The site on this DUF1436 domain-containing protein from Burkholderiaceae poses a mixed chemical problem. It presents backbone groups that need hydrogen-bond partners once water is displaced, along with aromatic and aliphatic side chains that lie among charged ones. A binder, here a minibinder of 80 residues, has to cover the nonpolar surface without leaving the polar groups stranded.

Target sequence: MEKIDAVANAYFNKDFFYICTMSQGILDYVDPDVAPHYLESGVNDAELGEALRSALRESKCVSAEDFQNLFKSGVIQNAERERVEWAMARYGYKTKRAMYKDMRCCWIKFQGGVVEIKPTFHKSMDCYTGLSNGGPGIIHVRDAVSDAELGAALREGFGRCAGAI

Starting binder sequence: SVQRVEMSLPTGLKFTVVIEGDKVSLVSSEDGEALAVADVVDFKVIDIRAASDEETEIAKKYVELFKSVKGVVDDIIKAN

Modelled complex:
């Protein structure tokens, strides 16, 4: 099995982007030790691509034991709760439901010199799934592309997202 | 028939659920093996990868995760 070098998740609604580093353990997880990126919806492609590269650079693989300790402690879940609460306050949402309405998510991985941007299906308020057919919507860009090209690719990825809500 | 569904949750986790026959499994991203297996209808867990008391606590966390996605998995099964 070819090793996945880095993982990140990116979210977008009308008000902001949220780009976070994912790390790899027994499950993939939003790394609570790596500060996420909050970007205003009006940022340009270069700013978006720079943030995504920064998030990917901080991605790591952890041992099964380290993942289990993180998972059992609840720190992963607590950090995400705090980030959601912060974003709600910052962008003026009174409920999680309001913030997640029309929110799009792309899963990003870096493997073998290629950034893969996978658009997702917004299945329920806060759950995202892969699209039914899997492959056709996935965007691949070489690592060597500019930040602006990478940001444009991510924006295209958000354009391919679908949702029940 | 085997259906693989990748999911991400706001609790900060991304993982794969495998639906096969009357069973649904939460699989490890590390080795692709099942961490927990449940009945596809009621999501009652029938097997957990736990070898010790220490692993029993982590298994409870896998069960909680599994339960949190039951509605999503149910919808996917109904759609197919």
């Amino acid at each position: 099995m070819e090793k996945i070098d880095a993982v990140a998740n990116a979210y977008f609604n009308k008000d902001f982007f949220y780009i976070c580093t994912m790390s790899q353990g027994i499950l993939d997880y939003v790394d609570p030790d790596v500060a996420p990126h909050y970007l205003e919806s009006g940022v340009n492609d270069a700013e978006l691509g720079e943030a995504l590269r920064s998030a990917l650079r901080e991605s790591k693989c952890v041992s099964a034991e380290d993942f289990q300790n993180l998972f059992k402690s609840g720190v992963i879940q607590n950090a995400e709760r705090e980030r959601v609460e912060w974003a709600m306050a910052r962008y003026g949402y009174k409920t999680k439901r309001a913030m997640y309405k029309d929110m799009r998510c792309c899963w990003i991985k870096f493997q073998g010199g290629v950034v893969e941007i996978k658009p997702t299906f917004h299945k329920s308020m806060d759950c995202y799934t892969g699209l039914s057919n899997g492959g056709p919507g996935i965007i691949h860009v070489r690592d060597a592309v500019s930040d602006a090209e990478l940001g444009a690719a991510l924006r295209e990825g958000f354009g391919r997202c679908a949702g029940a809500i | 028939s085997v259906q693989r569904v990748e999911m991400s949750l706001p609790t900060g986790l991304k993982f794969t659920v495998v639906i096969e026959g009357d069973k649904v499994s939460l699989v490890s991203s590390e080795d692709g093996e099942a961490l927990a297996v449940a009945d596809v209808v009621d999501f009652k867990v029938i097997d957990i990868r736990a070898a010790s008391d220490e692993e029993t606590e982590i298994a409870k966390k896998y069960v909680e995760l599994f339960k949190s996605v039951k509605g999503v998995v149910d919808d996917i099964i109904k759609a197919n």

All structures and changes in binding described here are computed predictions, with no laboratory measurement behind them. Each variant is made from the working design, meaning the best binder so far, and is compared with it. Mutations always refer to the binder.

## Variant 1: p.Ile58Val

Ile58, in the binder's helix, rests against target Gln68, Phe71 and Lys72. Shortening it to valine gives about as good a predicted binder, and the working design keeps isoleucine. Val58 reaches the same three residues, which suggests that the extra carbon of isoleucine adds little.

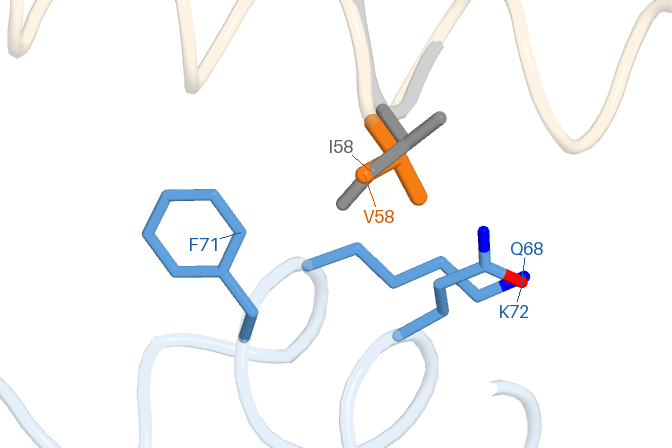
Binder p.Ile58Val beside target Gln68, Phe71 and Lys72, with the old side chain in gray, the new one in orange and target residues in blue. In every panel, a dashed line is a polar contact in that particular model; the description keeps to bonds found in a majority of the models.

## Variant 2: p.Leu13Phe

Leu13, on the binder's second strand, touches target Tyr29 and Phe71. With phenylalanine here, predicted binding is essentially unchanged, so leucine stays. The ring keeps both partners and adds target Leu27, Phe67, Ile76 and Gln77, while binder Glu54 gains a salt bridge to target Lys72. This hydrophobic patch seems to have room for a larger group, but more contact does not automatically make a better design.

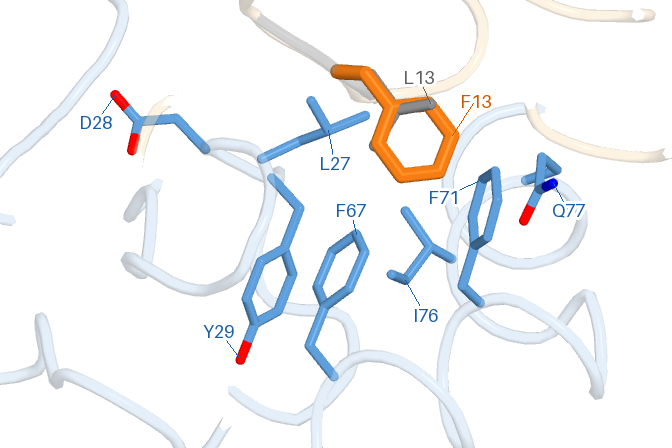
Binder p.Leu13Phe among target Leu27, Tyr29, Phe67, Phe71, Ile76 and Gln77.

## Variant 3: p.Leu13His

The same leucine, lying against target Tyr29 and Phe71, now becomes histidine. The result is a poorer predicted binder and is set aside. His13 meets target Leu27, Phe67, Phe71 and Ile76 but leaves Tyr29, and the backbone hydrogen bond between binder Gly12 and target Val30 disappears. Since phenylalanine is tolerated, the likely trouble is the polarity of histidine in these oily surroundings.

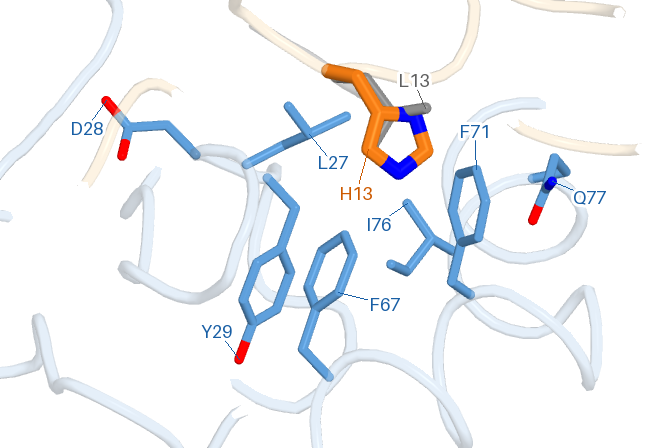
Binder p.Leu13His with target Leu27, Tyr29, Phe67, Phe71 and Ile76.

## Variant 4: p.Met7Ala

Met7, on the binder's first strand, only grazes target Trp107, Tyr128 and Thr129. Trimming it to alanine makes a poorer predicted binder, and methionine is retained. Ala7 is similarly peripheral, but the binder's helix changes its contacts: Val72 trades target Cys127 for Thr129, and binder Asp75 leaves target Lys123. Methionine may help to hold the binder's own strand and helix in position.

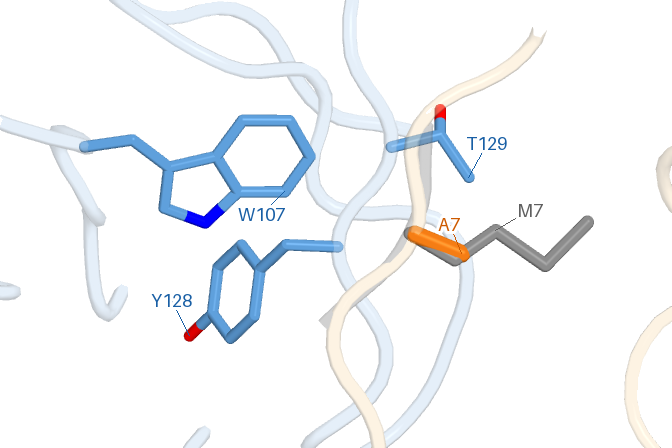
Binder p.Met7Ala near target Trp107, Tyr128 and Thr129.

## Variant 5: p.Leu35Trp

On the binder's fourth strand, Leu35 leans on Ile26 in a target loop. The tryptophan variant is a poorer predicted binder and is dropped. Its much larger side chain still finds only Ile26. Binder Lys14 and Ser29 gain polar contacts with target Asp28, while binder Val72 loses target Cys127. The added bulk may shift how the binder sits, though the contacts give no clear cause.

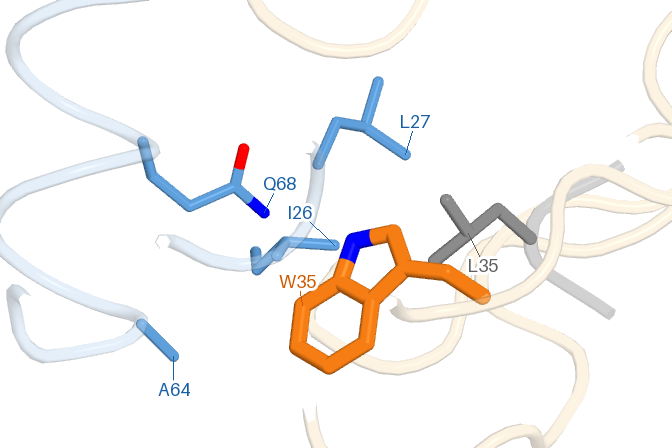
Binder p.Leu35Trp with target Ile26, Leu27, Ala64 and Gln68.

## Variant 6: p.Glu6His

Glu6, on the binder's first strand, lies against target Trp107, forms a salt bridge with Lys118 and shares a backbone hydrogen bond with Gly130. Histidine here yields a far poorer predicted binder, so glutamate remains. The variant cannot be placed reliably on the target, leaving its contacts unknown. A plausible reason is that a mostly neutral histidine cannot replace the negative charge facing the target lysine.

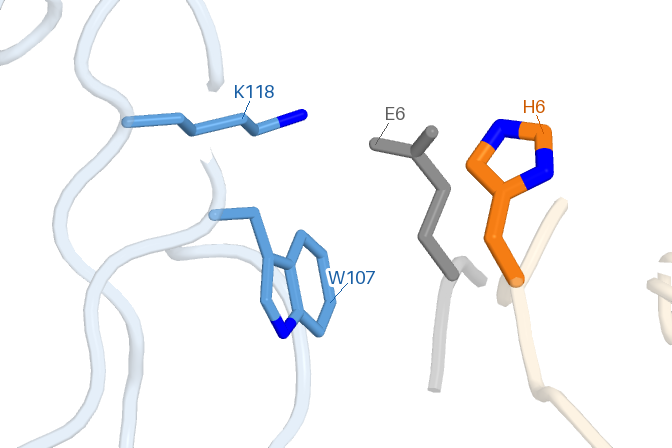
Binder p.Glu6His, with the variant laid onto the earlier design's pose, beside target Trp107 and Lys118.

## Variant 7: p.Ser8Phe

Further along that strand, binder Ser8 touches and hydrogen-bonds to target Trp107, and its backbone pairs with target Tyr128. Phenylalanine makes the design a poorer predicted binder and is not adopted. Phe8 keeps the backbone pairing and contacts target Tyr11, Met22, Val30 and Trp107, but the hydrogen bond to Trp107 is gone. A small polar side chain appears to suit this spot better than broad nonpolar coverage.

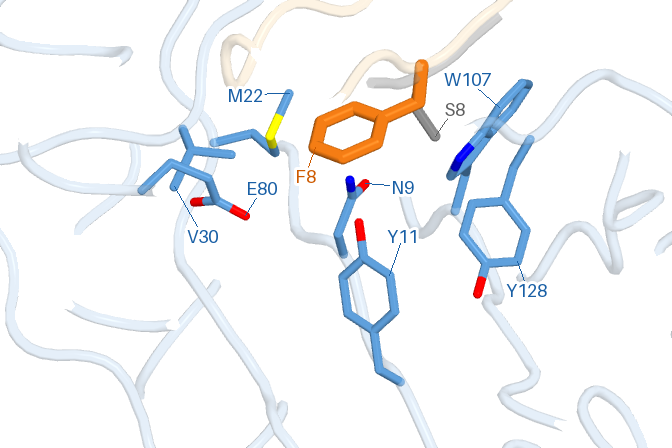
Binder p.Ser8Phe among target Tyr11, Met22, Val30, Trp107 and Tyr128.

## Variant 8: p.Lys61Phe

Lys61 extends from the binder's helix along target Phe71 and Lys72. A far poorer predicted binder results when it becomes phenylalanine, and lysine stays. The ring contacts target Leu27, Phe67 and Phe71, while binder Ile58 loses its hold on target Phe71 and Lys72, and binder Leu9 leaves target Cys127. The rigid ring probably disturbs neighbouring packing that a flexible lysine permits.

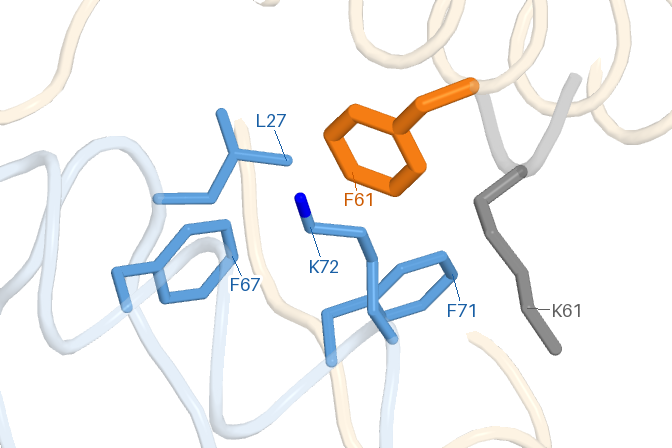
Binder p.Lys61Phe beside target Leu27, Phe67, Phe71 and Lys72.

## Variant 9: p.Tyr62His

The next residue of the binder's helix, Tyr62, sits against target Phe71. Exchanging it for histidine produces a much poorer predicted binder, which is discarded. His62 still touches Phe71; elsewhere, binder Glu54 gains a salt bridge to target Lys72 and binder Val72 loses target Cys127. These shifts hardly explain so large a drop, but the smaller ring may lack tyrosine's reach or its particular hydrogen bonding.

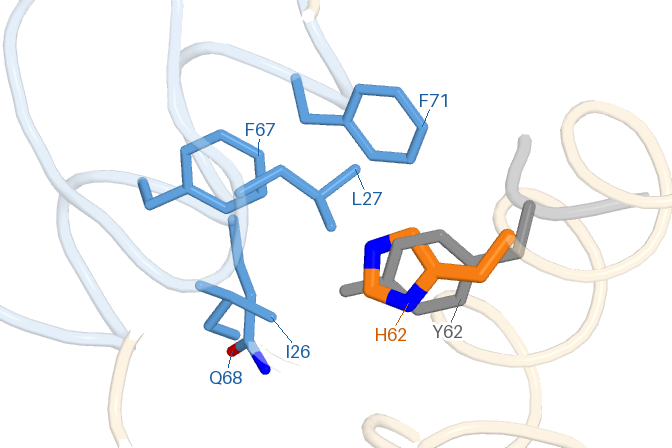
Binder p.Tyr62His with target Ile26, Leu27, Phe67, Gln68 and Phe71.

## Variant 10: p.Gly12Phe

Gly12, on the binder's second strand, makes a backbone hydrogen bond with target Val30. Given a phenylalanine side chain, the design is a poorer predicted binder, and glycine is kept. The bond survives, and the ring reaches target Ile76, Gln77 and Glu80. It may crowd that target helix or shield its polar groups from water.

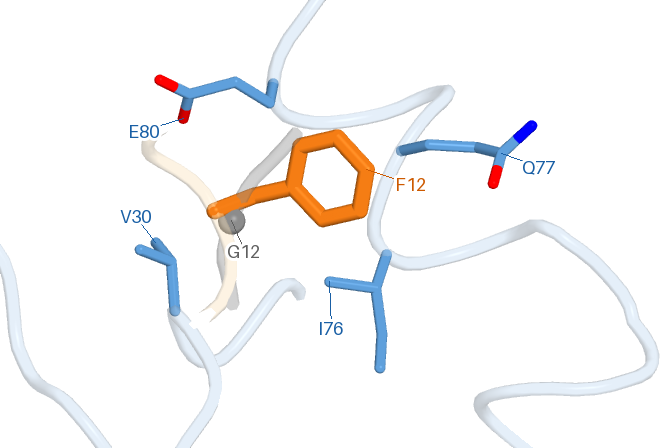
Binder p.Gly12Phe near target Val30, Ile76, Gln77 and Glu80.

## Variant 11: p.Gly12Ala

Alanine adds just a methyl group to binder Gly12, the backbone partner of target Val30. This too is a poorer predicted binder and is not carried forward. Ala12 holds the bond and touches target Glu80, while binder Ile58 loses target Phe71. A cost for so small an addition suggests either very little room or a backbone shape that glycine adopts most easily.

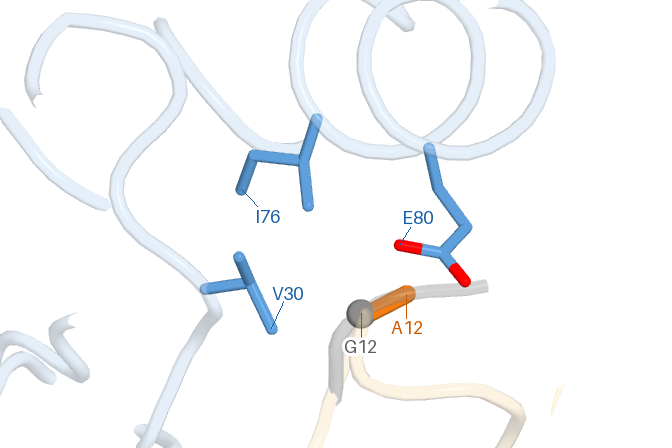
Binder p.Gly12Ala near target Val30, Ile76 and Glu80.

## Variant 12: p.Tyr62Phe

This mutation removes only the hydroxyl from binder Tyr62, which contacts target Phe71. The variant is a far poorer predicted binder, so tyrosine stays. Phe62 keeps Phe71 and adds target Ile26 and Leu27, so lost packing is an unlikely cause. Histidine and phenylalanine both lack the hydroxyl, which points to a role for that group, although no hydrogen bond from it to the target is seen.

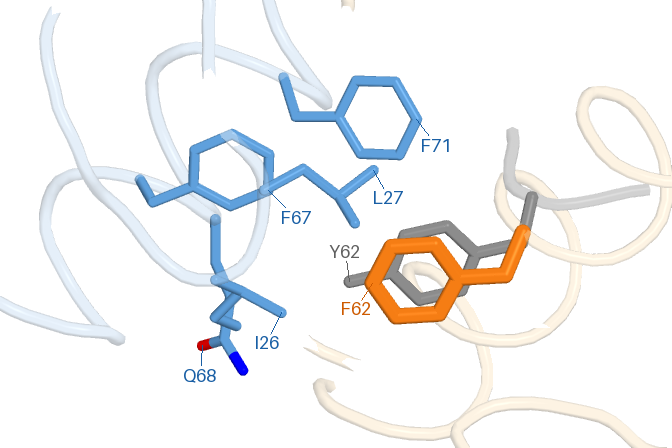
Binder p.Tyr62Phe with target Ile26, Leu27, Phe67, Gln68 and Phe71.

## Variant 13: p.Pro10Val

Pro10, in the loop between the binder's first two strands, touches target Tyr100 and Asp126. Valine here gives a better predicted binder, which becomes the working design. Val10 keeps both contacts, adds target Tyr128 and forms a backbone hydrogen bond with Asp126; binder Leu13 also gains target Leu27. Proline has no backbone NH to donate, so the gain plausibly comes from supplying one and extending the pairing along the target's backbone.

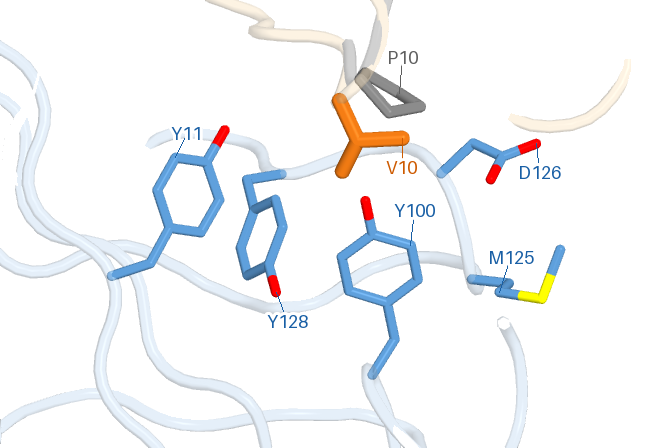
Binder p.Pro10Val beside target Tyr100, Asp126 and Tyr128.

## Variant 14: p.Ile58Val

With Val10 in place, binder Ile58 contacts target Gln68 and Lys72, and it is again shortened to valine. The variant is neither a better nor a poorer predicted binder, and isoleucine remains. Val58 touches both residues plus target Phe71, while binder Leu13 loses target Leu27. Either branched side chain seems adequate in both backgrounds.

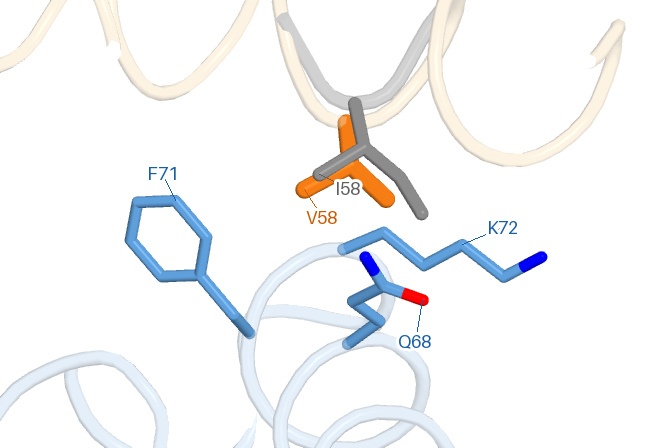
Binder p.Ile58Val against target Gln68, Phe71 and Lys72.

## Variant 15: p.Leu9Tyr

Leu9, on the binder's first strand, rests on target Cys127. Tyrosine in its place makes a poorer predicted binder and is left out. Tyr9 finds no additional partner, and binder Met7 loses the contact with Cys127 that it has in the working design. The larger ring may unsettle this small nonpolar cluster, at a cost that a new salt bridge between binder Asp75 and target Lys123 does not repay.

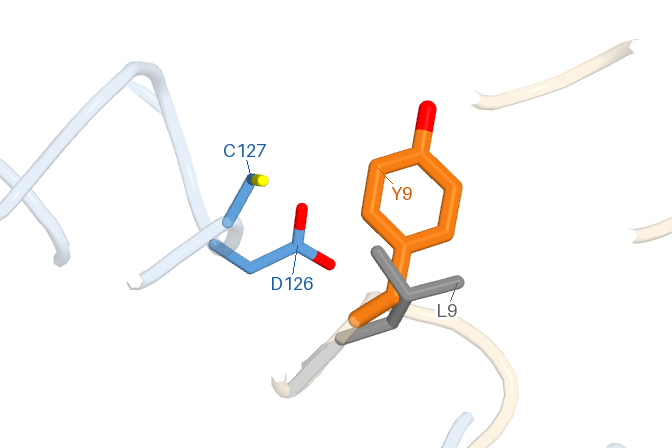
Binder p.Leu9Tyr next to target Asp126 and Cys127.

## Variant 16: p.Gly12Met

Binder Gly12, still paired with the backbone of target Val30, receives a flexible methionine side chain. The outcome is a poorer predicted binder, and the working design is unchanged. Met12 keeps the bond and touches target Gln77 and Glu80, while binder Leu13 loses target Phe67. Small, aromatic and flexible replacements all meet Glu80, supporting the inference that this position is best without a side chain.

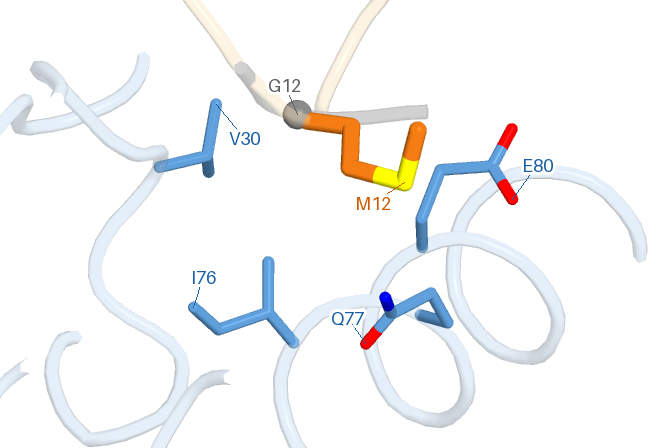
Binder p.Gly12Met near target Val30, Ile76, Gln77 and Glu80.

## Variant 17: p.Glu55Asp

Glu55 lies in a binder loop just before the helix and has no lasting contact with the target. Aspartate, with the same charge and one carbon fewer, gives a better predicted binder and joins the working design. Asp55 makes no stable contact either, but binder Glu57 regains target Lys72, a contact seen in the starting design, and binder Leu65 meets target Phe71. The effect is presumably indirect: aspartate often stabilizes the start of a helix and may help to seat this one.

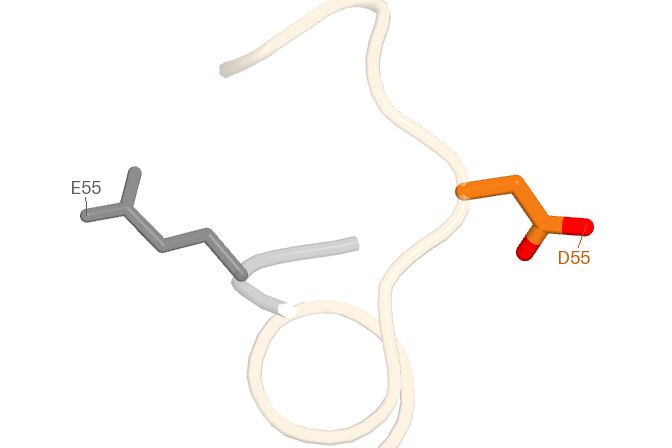
Binder p.Glu55Asp, with the old binder laid onto the new pose and no target residue close enough to draw.

## The resulting design

The best design overall carries p.Pro10Val + p.Glu55Asp and is a far better predicted binder than the starting one, with a confidently modelled interface.

Final binder sequence: SVQRVEMSLVTGLKFTVVIEGDKVSLVSSEDGEALAVADVVDFKVIDIRAASDEDTEIAKKYVELFKSVKGVVDDIIKAN

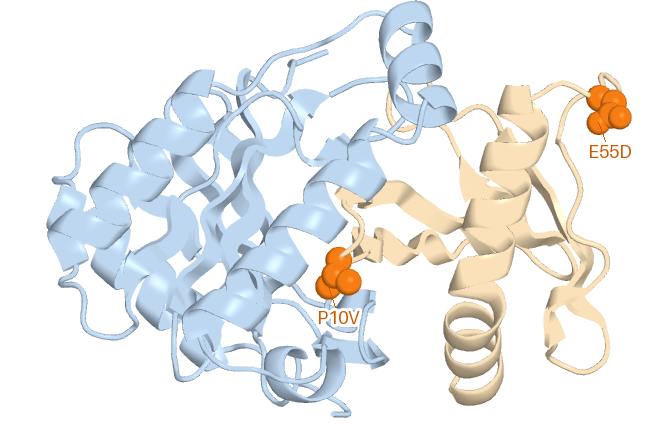
The whole final complex, with the target in pale blue, the binder in pale orange and the side chains of binder Val10 and Asp55 as orange spheres.

## What this target wants

The predictions favor a binder that pairs with the target's backbone along two stretches. Binder Glu6, Ser8 and Val10 bond to target Gly130, Tyr128 and Asp126, while binder Gly12, Lys14 and Ser29 bond to target Val30, Asp28 and Ile26. Along these stretches, the favored binder has glutamate at 6 facing target Lys118, a small hydrogen-bonding serine at 8 for target Trp107, and nonpolar Met7 and Leu9 at target Cys127. Position 10 does better with valine than proline, probably for its backbone NH.

Around target Phe71, the predictions favor a hydrophobic leucine or phenylalanine at binder position 13, isoleucine or valine at 58, lysine at 61 and tyrosine at 62, with aspartate in the loop at 55. They disfavor histidine at 6 or 13, every side chain tried at 12, trimming Met7, losing the Tyr62 hydroxyl, and the large aromatic rings tried at 8, 9, 35 and 61. On this target, predicted binding gains more from backbone pairing and small adjustments than from added bulk.